The starting design is an antibody Fv modelled against an acylphosphatase from Bacillota.

Target: MRKRILFYGRVQGVGFRYSSYTEANLIGLTGWVRNLSDGTVEMEVQGTKEKIQQLIENISSQRFISIEYKEEEQIEEIEEEGFEIR

Starting design: VH: QVQLQESGAEVMKPGASVKISCKATGYTFTDYHMEWMKQRPGGGLEYIGEINPKDGDTYYNEKFKGKATFTADTSSNTAYMQLSSLTSEDSAVYYCARDSNVNFYWGQGTTLTVSS VL: DIELTQSPATLSVTPGDSVSLSCRASQSVNDELHWYQQKSHEPPRLLIKYASELLSGIPSRFSGSGSGTDFTLSINSVETEDFGMYFCGQSFPGAWTFGGGTKLEIK

Co-folded model of the target and the binder:
């Protein structure tokens, strides 16, 4: 499955993109993560439901990251390699 | 619209303690961490740490553990930093700041002078 | 903590000169490196975020480059309003840290 997720809260300037990049590549998820100008983080992530949940739990456990709210949408899968920071 | 108003300059003797206040207006106080910074004359910024006013959770830079103590009063939208056992090394300008996507909203700074 | 080392400590230049300021991190911070300007008796202001993103309202003579450990702030054709202190700061996971600063002064 592939999801588009918007993360709200203390999510920029706290290493969110780096943590996402590291964990996603470690567990075999593909996609990307970027900061938006409104202070949110946008992610597209592709893999199994269980691995996507594992990624989000790992990010949420980081000391300085505080996800207060997120919007999720399932989207169409694509062919791609790796997980990148945009 | 976001404003951080710090308490006034302080002149203190070695060994004393001081409490600096930072009153926040123009935003929801409990929605953002409050950071504290130290800057000596002619020097760079040192991050002291931060407090989450929502739950009182704190983080202290290792250099300032035992030196600085943060509190927050949600009824007055005011954050506090106490500095203990003052020495001349504590003479600096102290800022409270609120991060917005690495663009800080700063207090005006509180000058602390510790002299014998 | 991630140490940021800025060089040179002082740059003495004439208006119209172009300059480059260096910031080196003790370990990779990816693009989580930001540049701030500080004038006397003022708090810092953000110029460039995430190594190369110019903040809205900052003159285009400012630019940033680099990633990982080595970063550069460039000022093309320095103006008299540009004199002051310049700091790099990093937001990599963990505590914020800042460089010691580069003073840009008139020759």
């Amino acid at each position: 499955m592939r999801k588009r997720i918007l993360f709200y809260g203390r999510v920029q300037g706290v290493g969110f993109r780096y943590s996402s990049y590291t964990e996603a590549n470690l567990i075999g998820l593909t996609g990307w993560v970027r900061n938006l100008s409104d202070g949110t983080v946008e992610m597209e992530v592709q893999g199994t439901k269980e691995k996507i949940q594992q990624l989000i739990e790992n990010i949420s456990s980081q000391r300085f990251i505080s996800i207060e709210y997120k919007e999720e949408e399932q989207i169409e899968e694509i062919e791609e390699e790796g997980f990148e920071i945009r | 619209q976001v404003q951080l108003q710090e308490s006034g300059a302080e002149v203190m003797k070695p060994g004393a303690s001081v409490k600096i206040s930072c009153k926040a207006t123009g935003y929801t106080f409990t929605d953002y961490h409050m950071e504290w910074m130290k800057q000596r004359p002619g020097g760079g910024l040192e991050y002291i740490g931060e407090i989450n006013p929502k739950d009182g959770d704190t983080y202290y830079n290792e250099k300032f553990k035992g030196k600085a103590t943060f509190t927050a009063d949600t009824s007055s939208n005011t954050a506090y930093m106490q500095l203990s056992s003052l020495t001349s090394e504590d003479s600096a300008v102290y800022y409270c700041a609120r991060d917005s996507n690495v663009n800080f909203y700063w207090g005006q700074g509180t000058t602390l002078t510790v002299s014998s | 903590d991630i140490e940021l080392t800025q060089s040179p400590a002082t740059l003495s230049v004439t208006p119209g000169d172009s300059v480059s300021l260096s910031c080196r991190a003790s370990q990779s911070v990816n693009d989580e490196l930001h540049w701030y300007q500080q004038k006397s008796h003022e708090p810092p202001r953000l110029l460039i975020k995430y190594a190369s993103e110019l903040l809205s309202g900052i003159p285009s003579r400012f630019s940033g480059s680099g990633s990982g450990t080595d970063f550069t702030l460039s000022i093309n054709s320095v103006e008299t309003e540009d004199f002051g202190m310049y700091f790099c700061g990093q937001s990599f996971p963990g505590a914020w840290t800042f460089g010691g600063g580069t003073k840009l002064e008139i020759k």

Numbering runs sequentially along each chain. All structures and binding effects here are calculated and await experimental testing.

The heavy chain covers a stretch of target loops: heavy E35 and E50 form salt bridges with target R10, heavy D57 pairs with target R63, and heavy Y59 lies against target R63 and F64. The light chain meets a target helix, with light D31 pairing with R17 and light N30 and F92 resting on Y18.

## Design 1

Heavy E35M + light D31N + light F92L changes the acids paired with target R10 and R17, and a ring on target Y18. Predicted affinity falls. No reliable pose emerges, possibly because neither neutral replacement can balance an arginine.

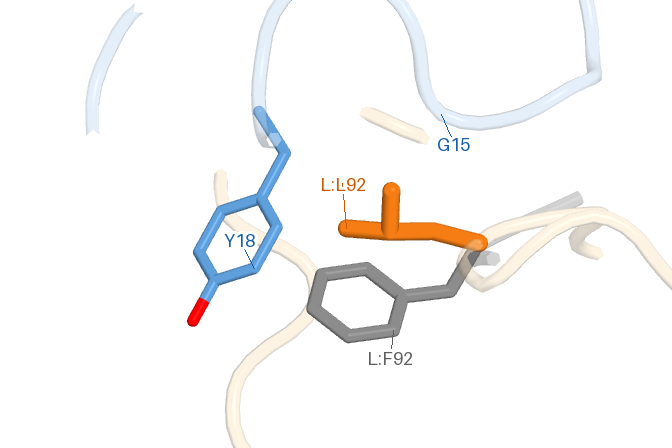
Light F92L is overlaid on the earlier pose near target G15 and Y18, with the old side chain gray, the new orange and the target blue. These views use one predicted model apiece and draw its polar contacts as dashes; the discussion ignores those that don't recur across predictions.

## Design 2

Heavy H33D + heavy N101T + light D31E alters contacts with target R10, Q12 and R17, respectively. The combination is predicted to be harmful. Its placement is uncertain, so contacts cannot explain why.

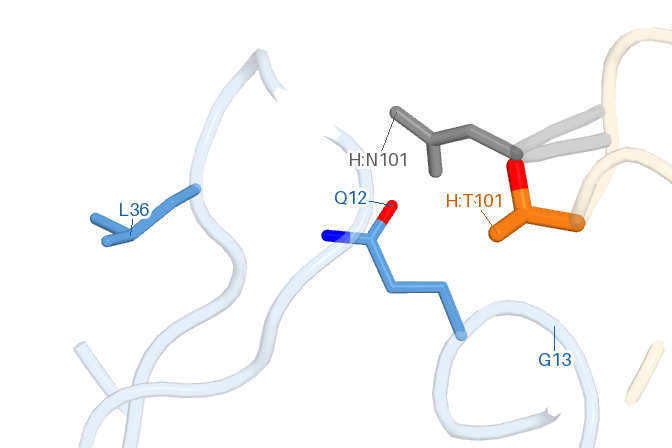
Heavy N101T is overlaid on the earlier pose near target Q12 and G13.

## Design 3

Light N30S + P93I replaces an asparagine on target Y18 and a proline grazing target V14. Predicted affinity rises sharply, making this the working design. Light I93 now lies against Y18, while light S30 only brushes target I85. Light F92 also reaches I85, and light E32 settles against target R17. Better nonpolar cover around Y18 is a likely reason, though neither mutation is tested alone.

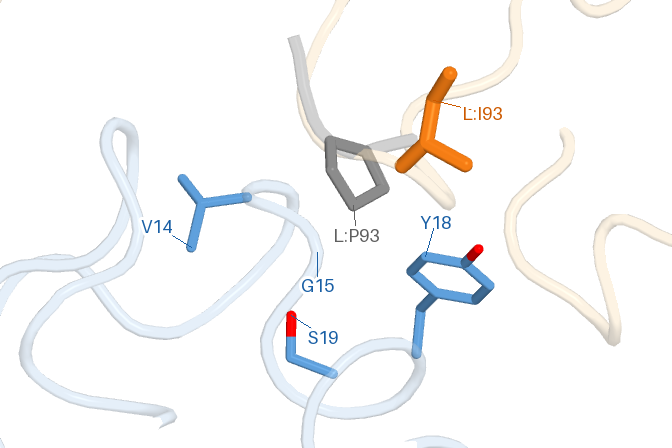
Light P93I is shown with target V14, G15 and Y18.

## Design 4

Heavy D57W + Y59E changes the salt-bridge partner of target R63 and the ring lying on R63 and F64. This is predicted to be very harmful, and no dependable pose results. Losing an ion pair while placing charge beside a phenyl ring may be responsible.

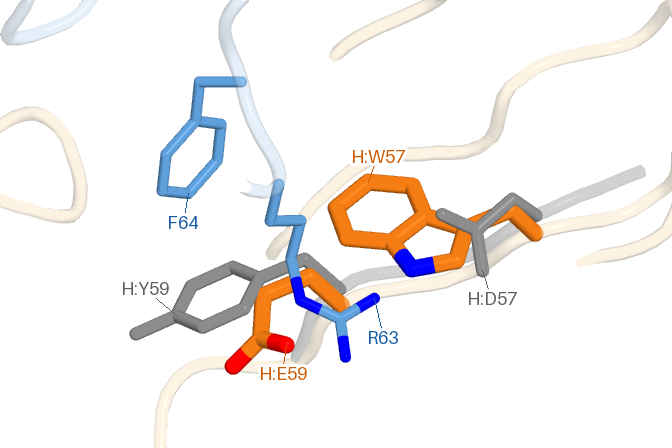
Heavy D57W + Y59E is overlaid on the earlier pose near target R63 and F64.

## Design 5

Light S30D + F92Y changes a serine brushing target I85 and the ring on target Y18 and I85. Predicted affinity falls. Light Y92 keeps both contacts, and light D30 presses against I85. Adding polar groups beside this hydrophobic residue may cost more than the closer fit returns.

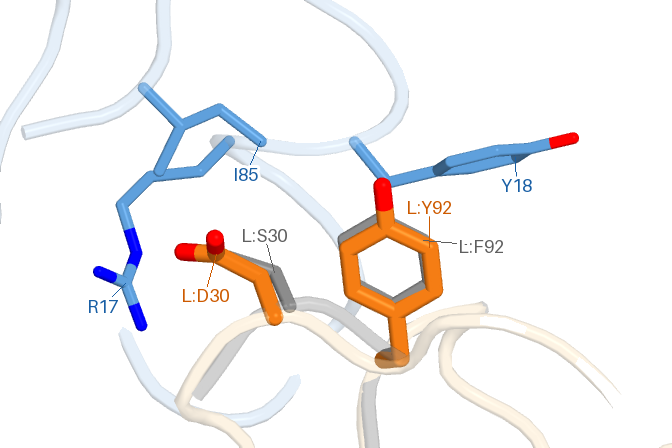
Light S30D + F92Y is shown with target R17, Y18 and I85.

## Design 6

Heavy H33Y + E50Y + D99F changes the residues around target R10: H33 rests on it, E50 pairs with it while touching target F64, and D99 grazes it. The set is predicted to be very helpful and becomes the working design.

Heavy Y33 stays on R10, heavy Y50 hydrogen-bonds to the target R63 backbone and lies against F64, and heavy F99 covers target G13 and V14. Heavy Y47 also reaches F64, while light Y50 and W96 gain hydrogen bonds to target N35 and the G13 backbone, respectively. Aromatic packing and new hydrogen bonds apparently outweigh the lost salt bridge and the loss of heavy N101's contact with target Q12 and heavy Y59's with R63.

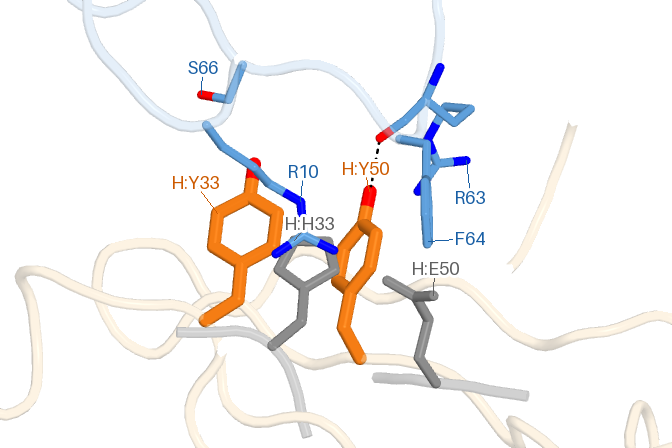
Heavy H33Y + E50Y is shown with target R10, R63 and F64.

## Design 7

Heavy Y33V + light D31E replaces the ring on target R10 and lengthens the acid paired with target R17. Predicted affinity falls steeply, with no trustworthy pose. Valine may cover the arginine poorly, but either mutation could be responsible.

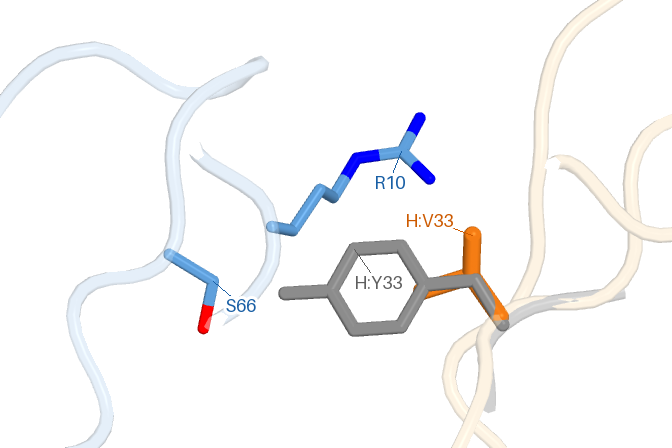
Heavy Y33V is overlaid on the earlier pose near target R10 and S66.

## Design 8

Heavy Y33H + heavy V102A + light I93P restores the original residues facing target R10 and Y18, and trims a valine grazing target G13. The result is predicted to be very harmful. The pose is unresolved, though reduced packing is a plausible cause.

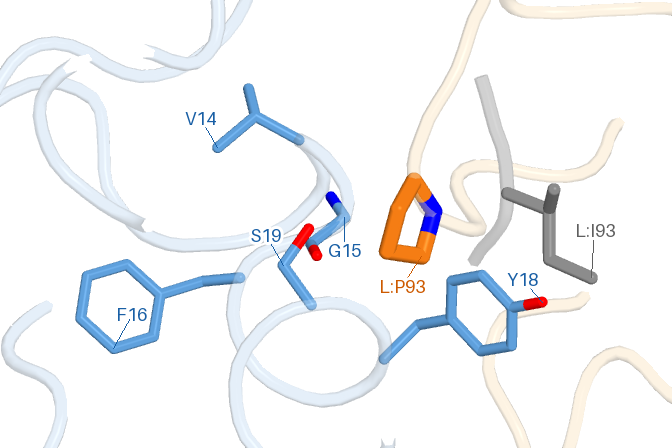
Light I93P is overlaid on the earlier pose near target V14, G15 and Y18.

## Design 9

Light D31E + E32D exchanges the lengths of the acids that form salt bridges with target R17. Predicted affinity falls substantially. Light D32 keeps its bridge without the packing, and light E31 has no stable contact. Heavy F99 also leaves target V14, and light S91 loses its backbone hydrogen bond with target G15. Total charge is unchanged, so reach and geometry seem to matter.

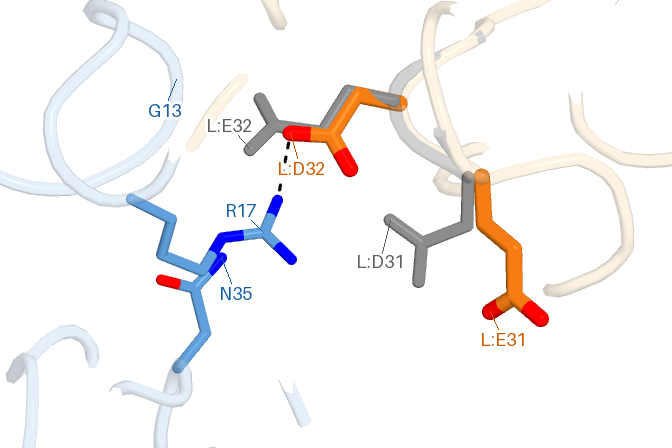
Light D31E + E32D is shown with target G13, R17 and N35.

## Design 10

Light Y50N + F92M + A95F changes the hydrogen-bond partner of target N35, the ring on target Y18 and I85, and an alanine skimming target F64. Together they are predicted to be harmful. Light M92 retains its contacts and light F95 meets F64, but light N50 disengages, probably being too short to reach N35.

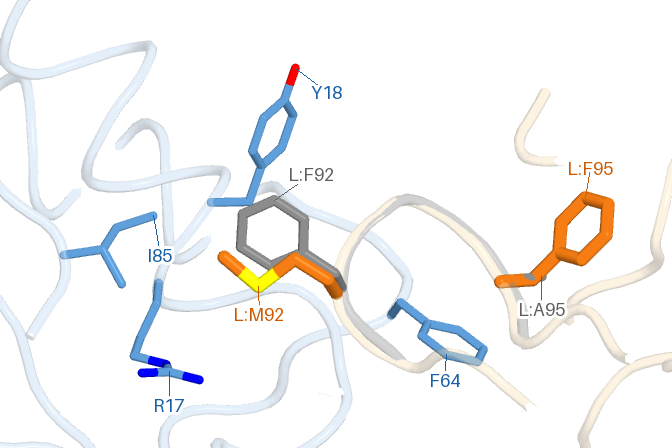
Light F92M + A95F is shown with target Y18, F64 and I85.

## Design 11

Heavy Y50K + light A95L changes the tyrosine holding target F64 and the R63 backbone, and the alanine near F64. Predicted affinity falls sharply. The antibody adopts a different pose, with neither new residue in lasting contact. Lysine may suit this arginine-rich patch poorly.

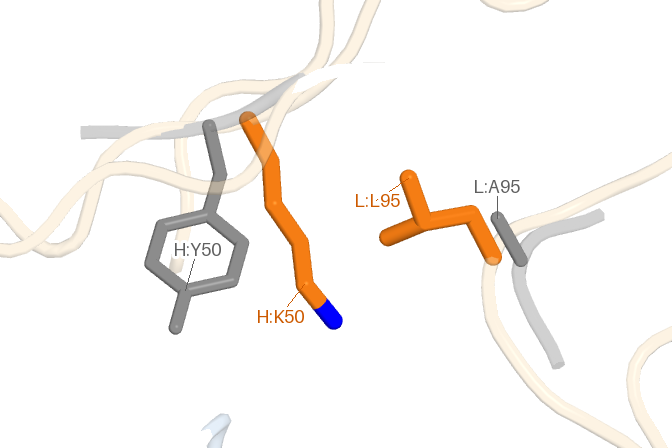
Heavy Y50K + light A95L is shown with the old binder overlaid on the new pose.

## Design 12

Heavy Y50E + light E32D + light S91G alters contacts with target R63 and F64, R17, and G13 and G15, respectively. This is predicted to be strongly harmful. Heavy E50 regains its bridge to target R10, but heavy E50 and T58 make no hydrogen bond to R63. Light D32 and G91 keep their polar links while losing packing, suggesting that those links cannot replace a close fit.

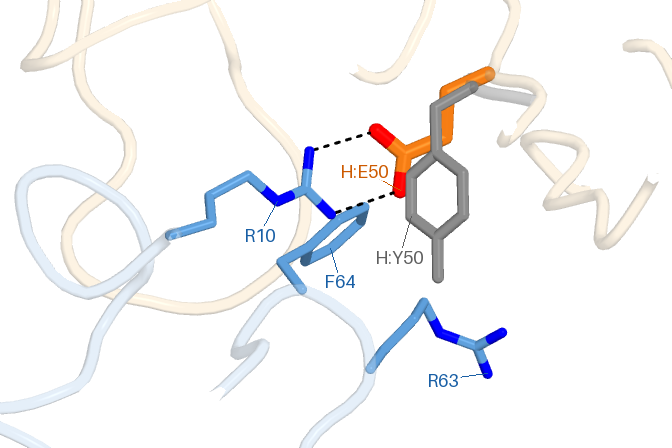
Heavy Y50E is shown with target R10, R63 and F64.

## Design 13

Heavy F99D + light E32D + light F92W changes the residues lying on target G13 and V14, R17, and Y18 and I85, respectively. A large fall in predicted affinity follows. Light W92 extends onto R17 and light D32 still pairs with it, but heavy D99 only skims target R10, and light S91 loses its bond to target G15. Uncovering the glycine-rich loop probably contributes.

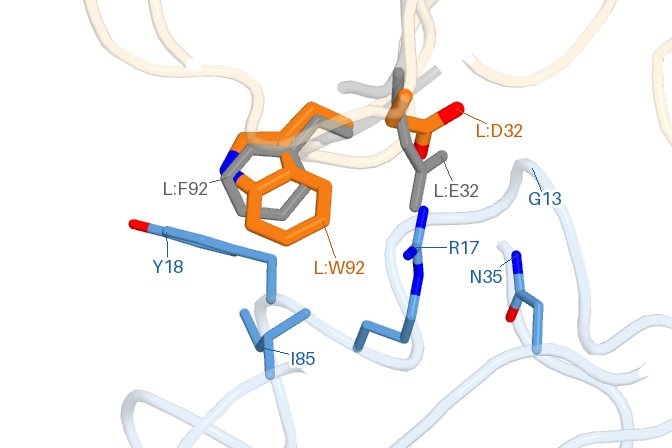
Light E32D + F92W is shown with target R17, Y18 and I85.

## Design 14

Heavy E35D + heavy T58E + light F92D changes a salt bridge to target R10, a backbone hydrogen bond to target R63, and the ring on target Y18 and I85. These mutations are predicted to be very harmful. No clear pose emerges; a shortened acid or a charge facing nonpolar surface could be the cause.

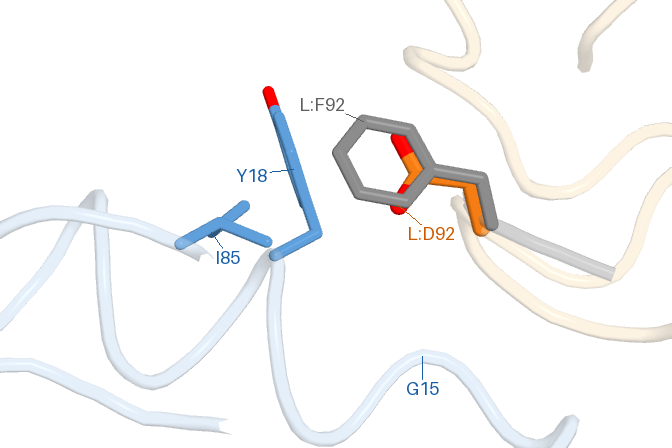
Light F92D is shown with target G15, Y18 and I85.

## Design 15

Heavy Y50E + F99D + N101G removes the rings on target R63 and F64 and on G13 and V14, plus an asparagine grazing target Q12 and G39. Predicted affinity falls heavily. Both new acids pair with target R10, and heavy G101 still skims Q12. However, heavy D57 and T58 lose their bonds to R63, and light W96 its bond to G13. Extra charge around R10 seems a poor trade for the rings.

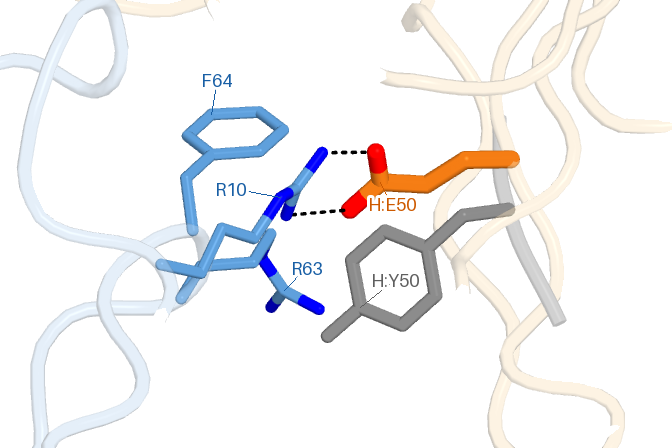
Heavy Y50E is shown beside target R10, R63 and F64.

## Design 16

Light Y50G + I93R replaces the hydrogen-bond partner of target N35 and the isoleucine on target Y18. The pair is predicted to be highly harmful. Light R93 still lies on Y18, but light G50 makes no lasting contact, and light W96 releases target G13 and F64. Losing the tyrosine may loosen the interface, although the added charge could contribute.

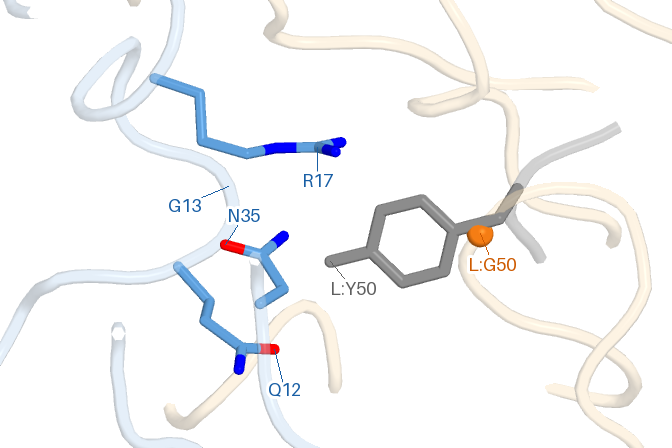
Light Y50G is shown with target G13, R17 and N35.

## What the predictions favor

Design 6 is the best overall, carrying light N30S + P93I and heavy H33Y + E50Y + D99F. Its modelled interface is confident, and its predicted affinity is far above that of the start.

Final design: VH: QVQLQESGAEVMKPGASVKISCKATGYTFTDYYMEWMKQRPGGGLEYIGYINPKDGDTYYNEKFKGKATFTADTSSNTAYMQLSSLTSEDSAVYYCARFSNVNFYWGQGTTLTVSS VL: DIELTQSPATLSVTPGDSVSLSCRASQSVSDELHWYQQKSHEPPRLLIKYASELLSGIPSRFSGSGSGTDFTLSINSVETEDFGMYFCGQSFIGAWTFGGGTKLEIK

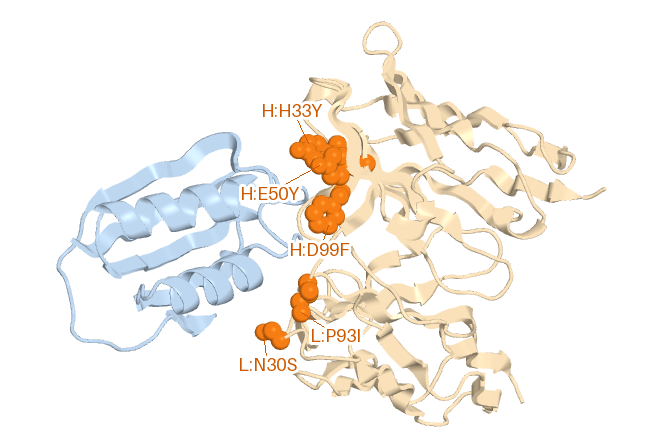
The final complex shows the target in pale blue, the binder in pale orange and the mutated side chains as orange spheres.

The predictions favor well-placed acids for the target's arginines: heavy E35 for R10, heavy D57 for R63, and light D31 and E32 for R17. Around these they favor aromatic cover, with heavy Y33 on R10, heavy F99 on G13 and V14, and heavy Y47, Y50 and Y59 plus light W96 on F64. Target Y18 suits nonpolar light F92 and I93, with F92 also covering I85.

Hydrogen bonds complete the fit, from light Y50 to target N35, light W96 and S91 to the target G13 and G15 backbone, and heavy Y50 and T58 to target R63.

The predictions disfavor trading rings for more acids around R10, altering the lengths of the paired acids, shrinking light Y50, and adding polar or charged groups near Y18 and I85. Every design changes several residues, so these preferences are firmer for groups of positions than for any single one.